# Mutating an antibody Fv against the trigger factor PPIase domain

The target is the FKBP-type PPIase domain of trigger factor from Mesomycoplasma hyopneumoniae.

Target sequence: GDVINFNFKGFIDDEPFDGGEGENFDLRIGSNSFIAGFEEQLVGLEIKKEADIYVTFPENYQVHTYANKKARFRVKINKIKENQPA

Starting Fv, numbered sequentially along each chain: VH: EVQLVQSGAEVKKPGESLKISCKGSGYIFTEAFTAWVRQMPGKGLEWMGMIILIDDDIRYSPSFQGQVTISADKSITTAYLQWSSLKASDTAMYYCARFETVVHGAFDYWGQGTLVTVSS VL: DIVMTQTPLSSPVTLGQPASISCRSSQSLVDDYGQRFLSWLQQRPGQPPRLLIYKGINRASGVPDRFSGSGAGTDFTLKISRVEAEDVGVYYCMQTLKTPYTFGGGTKVEIK

Every structure and outcome here comes from computation, and none has been measured.

## 1. Heavy-chain I28G/light-chain Y101G

I28G/Y101G renders the binder far less potent in the prediction. Heavy-chain I28 rests against target D18 and hydrogen-bonds to it through the backbone, while light-chain Y101 bonds to target Q62. The variant cannot be placed reliably. Lost side chains and floppier loops are plausible causes, but either mutation could be responsible.

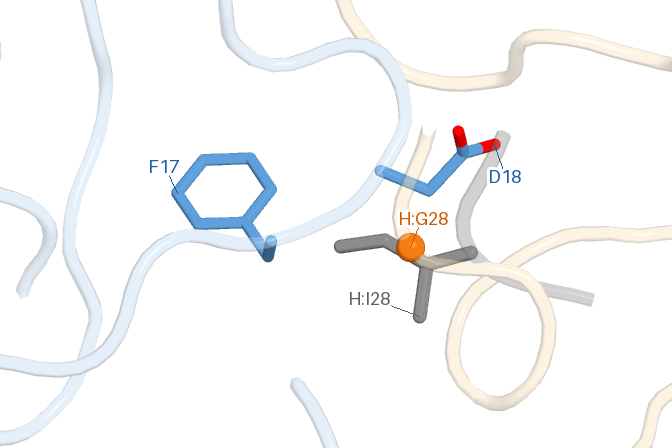
Heavy-chain I28G near target F17 and D18, with the old side chain gray, the new residue orange and the target blue. Throughout, dashed lines are the polar contacts of just the one model drawn; the text follows the consensus of the predictions, so the two can differ.

## 2. Heavy-chain E31Q/A32S

E31Q/A32S: a better predicted binder, and the new running best. Heavy-chain Q31 keeps the glutamate's hydrogen bond to the target D18 backbone and adds one to target Y66. Removing a negative charge near an aspartate may also help. Heavy-chain residue 32 only grazes target D18 either way, though it could still contribute.

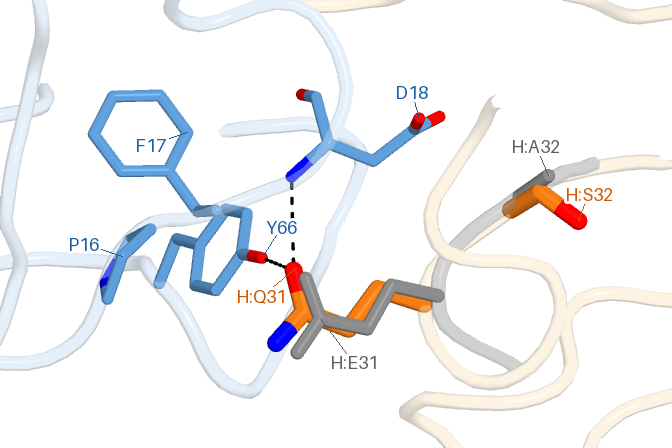
Heavy-chain E31Q/A32S with target P16, F17, D18 and Y66.

## 3. Heavy-chain Q31F/light-chain L97K

The predicted interface for Q31F/L97K is far worse than that of the running best. Heavy-chain F31 lies against target P16, F17 and D18, but loses both of the glutamine's hydrogen bonds. Light-chain K97 gains a backbone bond to target Q62, which the leucine only brushes. Position 31 may need a polar group, although the pair doesn't isolate that.

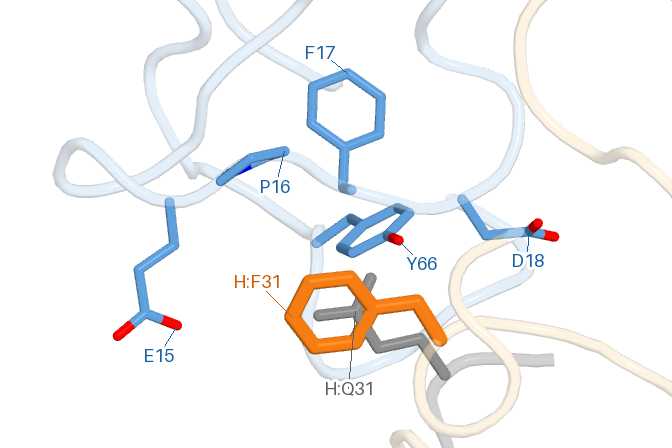
Heavy-chain Q31F with target P16, F17, D18 and Y66.

## 4. Heavy-chain Y27F/R98S

Here's the takeaway for Y27F/R98S: predicted binding deteriorates sharply. Heavy-chain Y27 hardly reaches target D18, whereas heavy-chain R98 forms a salt bridge with it. Losing that charge pair is the likelier cause, but there is no trustworthy model of the mutated complex to check.

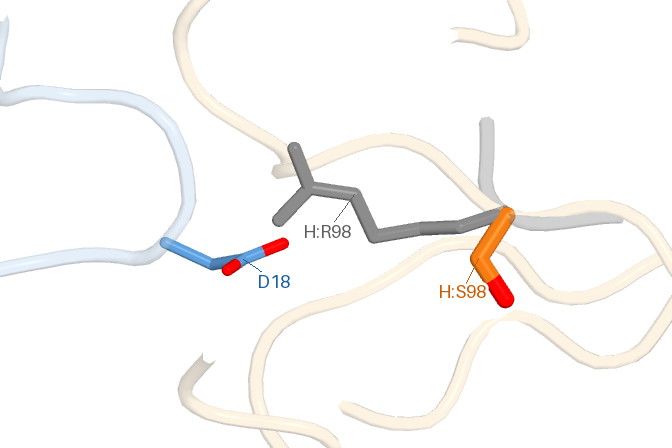
Heavy-chain R98S beside target D18, with the variant laid onto the earlier design's pose.

## 5. Light-chain Y33I/F37Q

Y33I/F37Q is predicted to make the binder much less potent. Light-chain Y33 covers target A36 and P58; isoleucine keeps only P58 and adds a backbone bond to target N32. Light-chain Q37 loses a faint contact with target Q62. Hydrogen bonds appear elsewhere, but heavy-chain T101 loses one to target Y61. The two rings may help shape the binding surface.

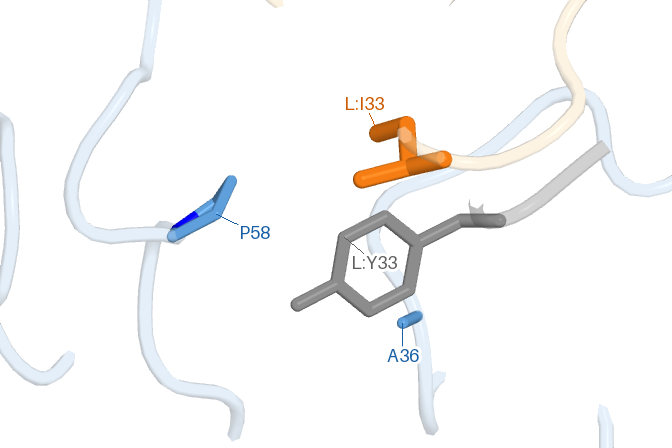
Light-chain Y33I with target A36 and P58.

## 6. Heavy-chain D55E

D55E: a worse predicted binder. Heavy-chain D55 bonds to the backbone of target H64 and T65 at the start of a helix, a natural place for a carboxylate. Glutamate keeps those bonds but trades the T65 side chain for that of H64 and leaves target V63. Heavy-chain I54 and T101 also lose bonds to target T65 and Y61, so the extra length may disturb the fit in this background.

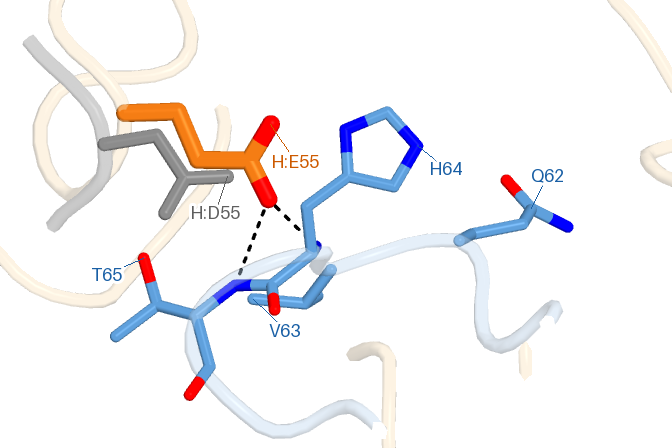
Heavy-chain D55E with target Q62, V63, H64 and T65.

## 7. Heavy-chain V102L

The predicted interface for V102L is about equal to that of the running best, so valine stays. Heavy-chain V102 touches target F17, and leucine also reaches target F34, I35, F57 and F73. Meanwhile, hydrogen bonds from heavy-chain T101 to target Y61 and light-chain Y101 to target Q62 disappear, perhaps cancelling the benefit of filling this hydrophobic pocket.

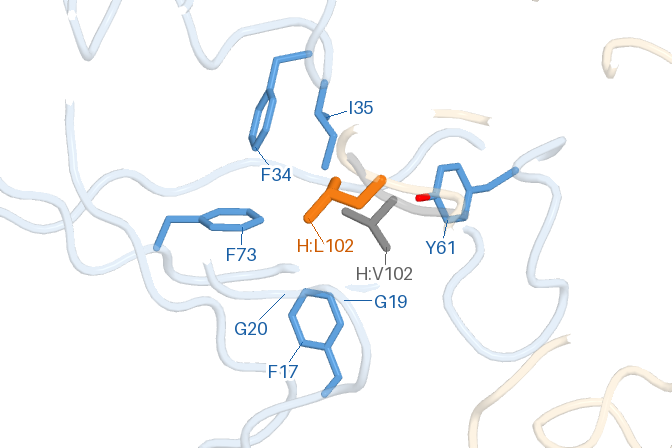
Heavy-chain V102L among target F17, F34, I35, Y61 and F73.

## 8. Heavy-chain D55G

The takeaway for D55G is that predicted binding deteriorates badly. Glycine removes the carboxylate that holds target H64 and T65, along with the packing against target V63, and no dependable pose emerges. As a single mutation, it is good evidence that this side chain anchors the modelled complex.

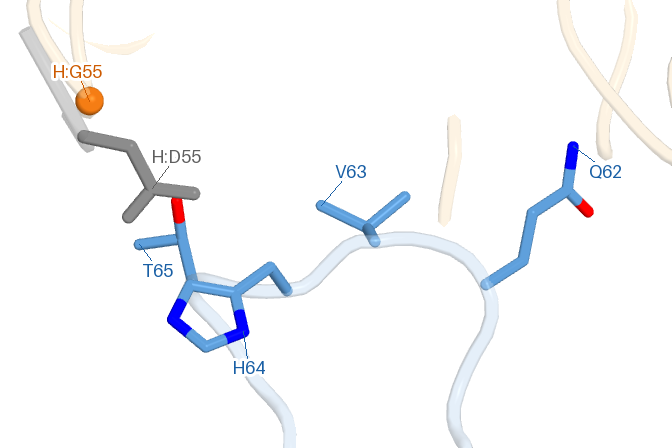
Heavy-chain D55G with target Q62, V63, H64 and T65.

## 9. Heavy-chain Y27E/light-chain I57Y

Y27E/I57Y leaves the binder less potent in the model. Light-chain Y57 keeps the contact with target S31 and bonds to its backbone, but light-chain R36 loses its own bond there. Heavy-chain E27 gives up a slight contact with target D18, and heavy-chain I28 loses its bond to that residue. Repulsion between the acids is one possible explanation.

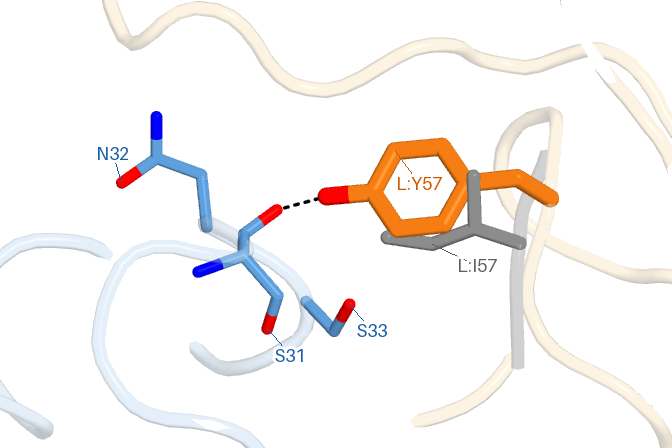
Light-chain I57Y with target S31, N32 and S33.

## 10. Heavy-chain D55E/T101V/light-chain L29V

D55E/T101V/L29V: a better predicted binder, so all three carry forward. This time heavy-chain E55 keeps the aspartate's contacts with target V63, H64 and T65. Heavy-chain V101 stays against V63 but loses the threonine's bonds to target Y61, while heavy-chain V102 picks up target Y66. Light-chain residue 29 has no steady contact either way. Since D55E alone fares worse, the gain presumably depends on one or both valines.

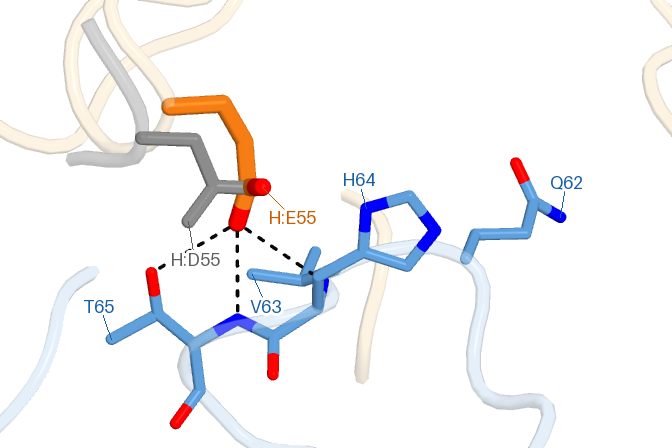
Heavy-chain D55E beside target Q62, V63, H64 and T65.

## 11. Heavy-chain Y27R

The computed interface for Y27R is worse than that of the running best. Heavy-chain Y27 now sits against target D18, and arginine makes no lasting contact despite its complementary charge. The ring may offer packing or loop support that a flexible side chain cannot.

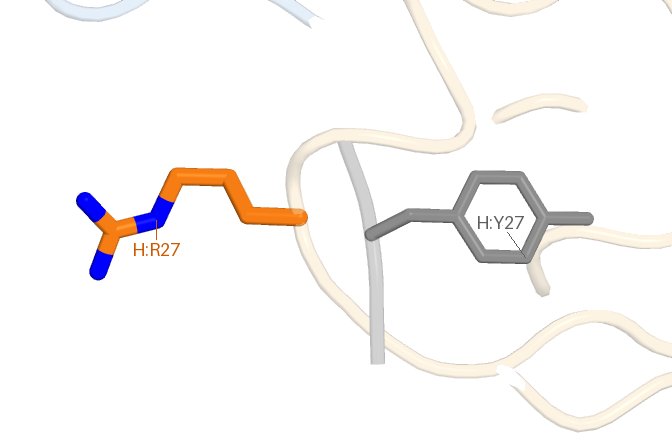
Heavy-chain Y27R, with the old binder laid onto the new pose and no target residue close enough to draw.

## 12. Heavy-chain E100L

Here's the takeaway for E100L: predicted binding improves, giving a new running best. Heavy-chain L100 keeps the contact with target G19 and reaches target F25, which heavy-chain V103 releases. Heavy-chain V101 gains a backbone bond to target Y61, and light-chain Y54 engages target D26 and F34. Leucine probably suits this aromatic surface better than a carboxylate, which is costly to pull out of water.

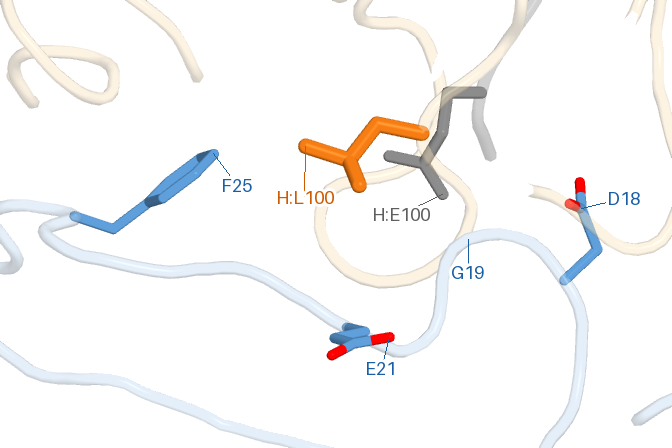
Heavy-chain E100L with target D18, G19, E21 and F25.

## 13. Heavy-chain Q31E/E55D

Q31E/E55D, which restores two starting residues, renders the binder far less potent in the prediction. Heavy-chain E31 still bonds to the target D18 backbone but loses contact with target F17. Heavy-chain D55 actually gains contacts with target V63 and T65. The contacts explain little of the drop, though returning a negative charge near D18 is a suspect consistent with variant 2.

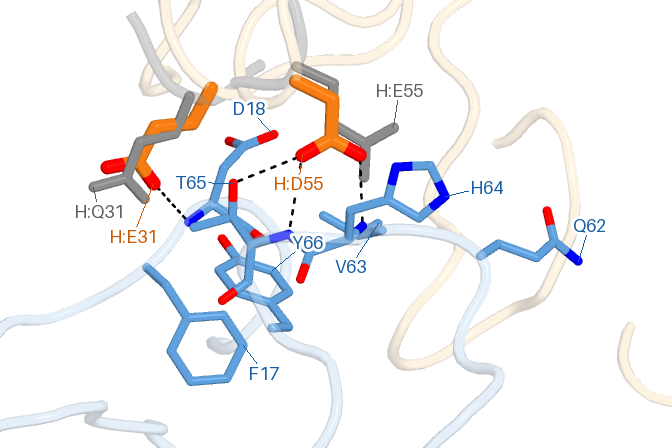
Heavy-chain Q31E/E55D with target F17, D18 and Q62 through Y66.

## 14. Heavy-chain F33M/light-chain K55D/L97F

F33M/K55D/L97F: a worse binder, as modelled. Heavy-chain M33 still meets target V63. Light-chain D55 bonds to the side chain of target S33, where lysine bonds to the backbone. Light-chain F97 loses a marginal contact with target Q62, and light-chain I57 comes off target R28. These small shifts single out no cause.

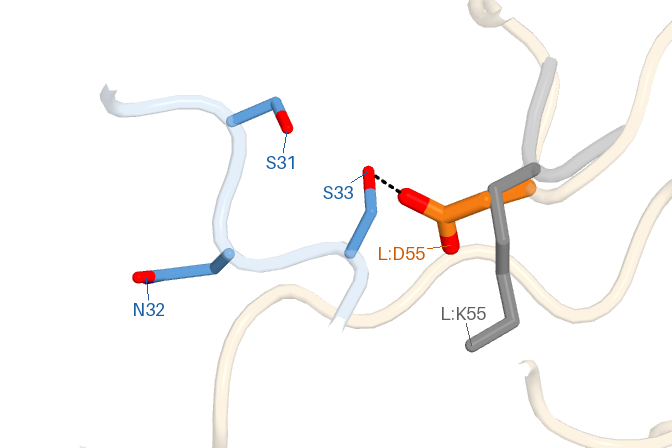
Light-chain K55D with target S31, N32 and S33.

## 15. Heavy-chain F33L/F99D

The predicted interface for F33L/F99D is better than that of the running best, and both mutations are kept. Heavy-chain L33 only skims target V63, where the ring packs properly. Heavy-chain F99 grazes target D18, G19 and V63, and aspartate grazes only G19. Light-chain Y33 gains a backbone bond to target N32, while light-chain K55 loses its bond to target S33. The contacts don't explain the gain, which may come from how the loops settle.

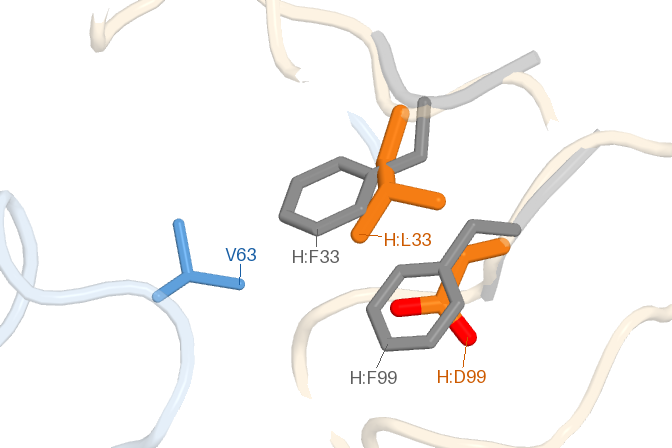
Heavy-chain F33L/F99D with target V63.

## 16. Heavy-chain S32R/H104Q/light-chain K55Q

The takeaway for S32R/H104Q/K55Q is a steep fall in predicted binding. Heavy-chain R32 gains a salt bridge with target D18, but heavy-chain I28 comes off target P16 and F17, and heavy-chain L100 off target G19, suggesting crowding. Heavy-chain H104 touches and hydrogen-bonds to target Y61 and Q62, whereas glutamine merely touches Q62. Light-chain residue 55 stays against target S33, so the heavy-chain mutations look more suspect.

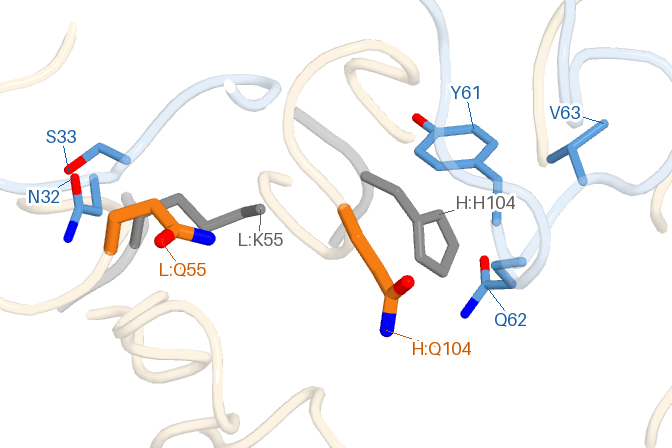
Heavy-chain H104Q and light-chain K55Q with target N32, S33, Y61, Q62 and V63.

## 17. Heavy-chain S32A/V101D

S32A/V101D is expected to make the binder far less potent. Heavy-chain V101 nestles against target G19, V63 and Y66. Aspartate keeps the backbone bonds and adds a bond to Y66, but leaves V63 and puts a negative charge beside target D18. That repulsion is the likelier cause, since heavy-chain residue 32 scarcely meets the target in either form.

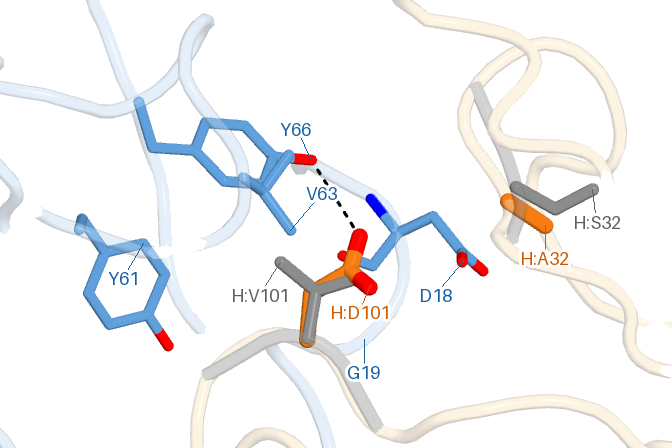
Heavy-chain S32A/V101D with target D18, G19, Y61, V63 and Y66.

## 18. Heavy-chain D99S/light-chain R59G

D99S/R59G: a much worse predicted binder. Light-chain R59 lies against target D26 and forms a salt bridge with it. Glycine keeps only the backbone bond, though it also removes a like charge near target K81. Heavy-chain S99 loses a faint contact with target G19, and heavy-chain V101 leaves target V63. The salt bridge is the obvious suspect, but a shift in the heavy-chain loop could matter too.

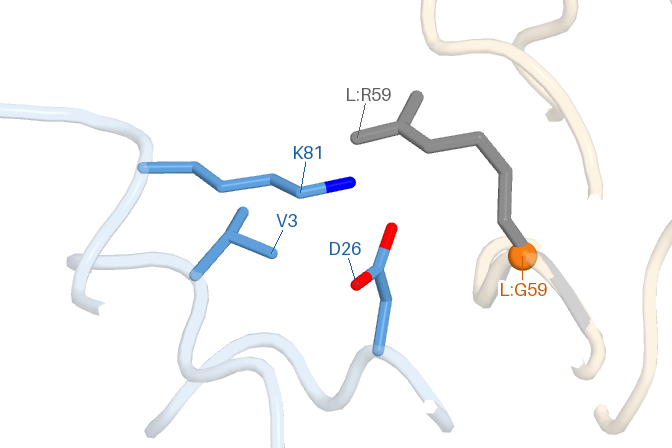
Light-chain R59G with target V3, D26 and K81.

## The overall best and what the target wants

Variant 15 is the overall best, predicted to bind far better than the start and modelled with confidence. It carries heavy-chain E31Q/A32S/F33L/D55E/F99D/E100L/T101V and light-chain L29V.

Final sequence: VH: EVQLVQSGAEVKKPGESLKISCKGSGYIFTQSLTAWVRQMPGKGLEWMGMIILIEDDIRYSPSFQGQVTISADKSITTAYLQWSSLKASDTAMYYCARDLVVVHGAFDYWGQGTLVTVSS VL: DIVMTQTPLSSPVTLGQPASISCRSSQSVVDDYGQRFLSWLQQRPGQPPRLLIYKGINRASGVPDRFSGSGAGTDFTLKISRVEAEDVGVYYCMQTLKTPYTFGGGTKVEIK

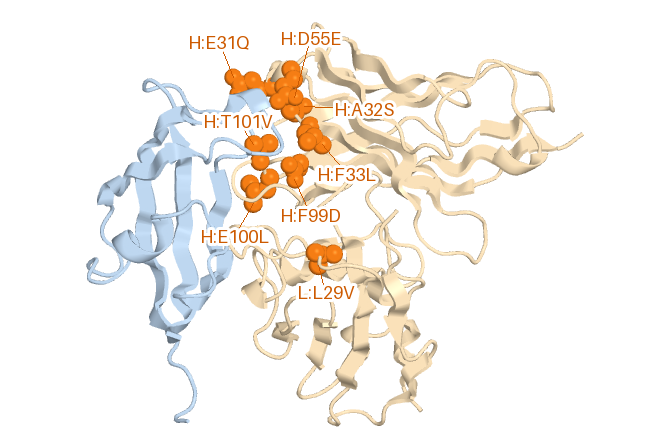
The whole final complex, with the target pale blue, the binder pale orange and side chains that differ from the start as orange spheres.

The predictions favor a hydrophobic tip on the third heavy-chain loop: L100 against target F25, V101 against target V63 and Y66, and V102 among target F8, F34 and F73. Leucine at 102 brings no net gain where tried. The loop's backbone bonds to target G19 and Y61, and heavy-chain H104 holds target Y61 and Q62.

Around that core, they favor well-matched polar groups. Heavy-chain 55 needs a carboxylate at the backbone of target H64 and T65, with the better length possibly depending on other residues. Target D18 is best served by heavy-chain Y27, I28, a neutral, polar Q31 and the R98 salt bridge. On the light chain, the favored design keeps Y33 near target N32, R59 paired with target D26 and Y101 bonded to target Q62, though these are only tested alongside other mutations.

The predictions argue against glycine at these anchors, acids near target D18 at heavy-chain 27, 31 or 101, and arginine at heavy-chain 27 or 32. Extra contacts alone are a poor guide, since several variants gain them and still fare worse.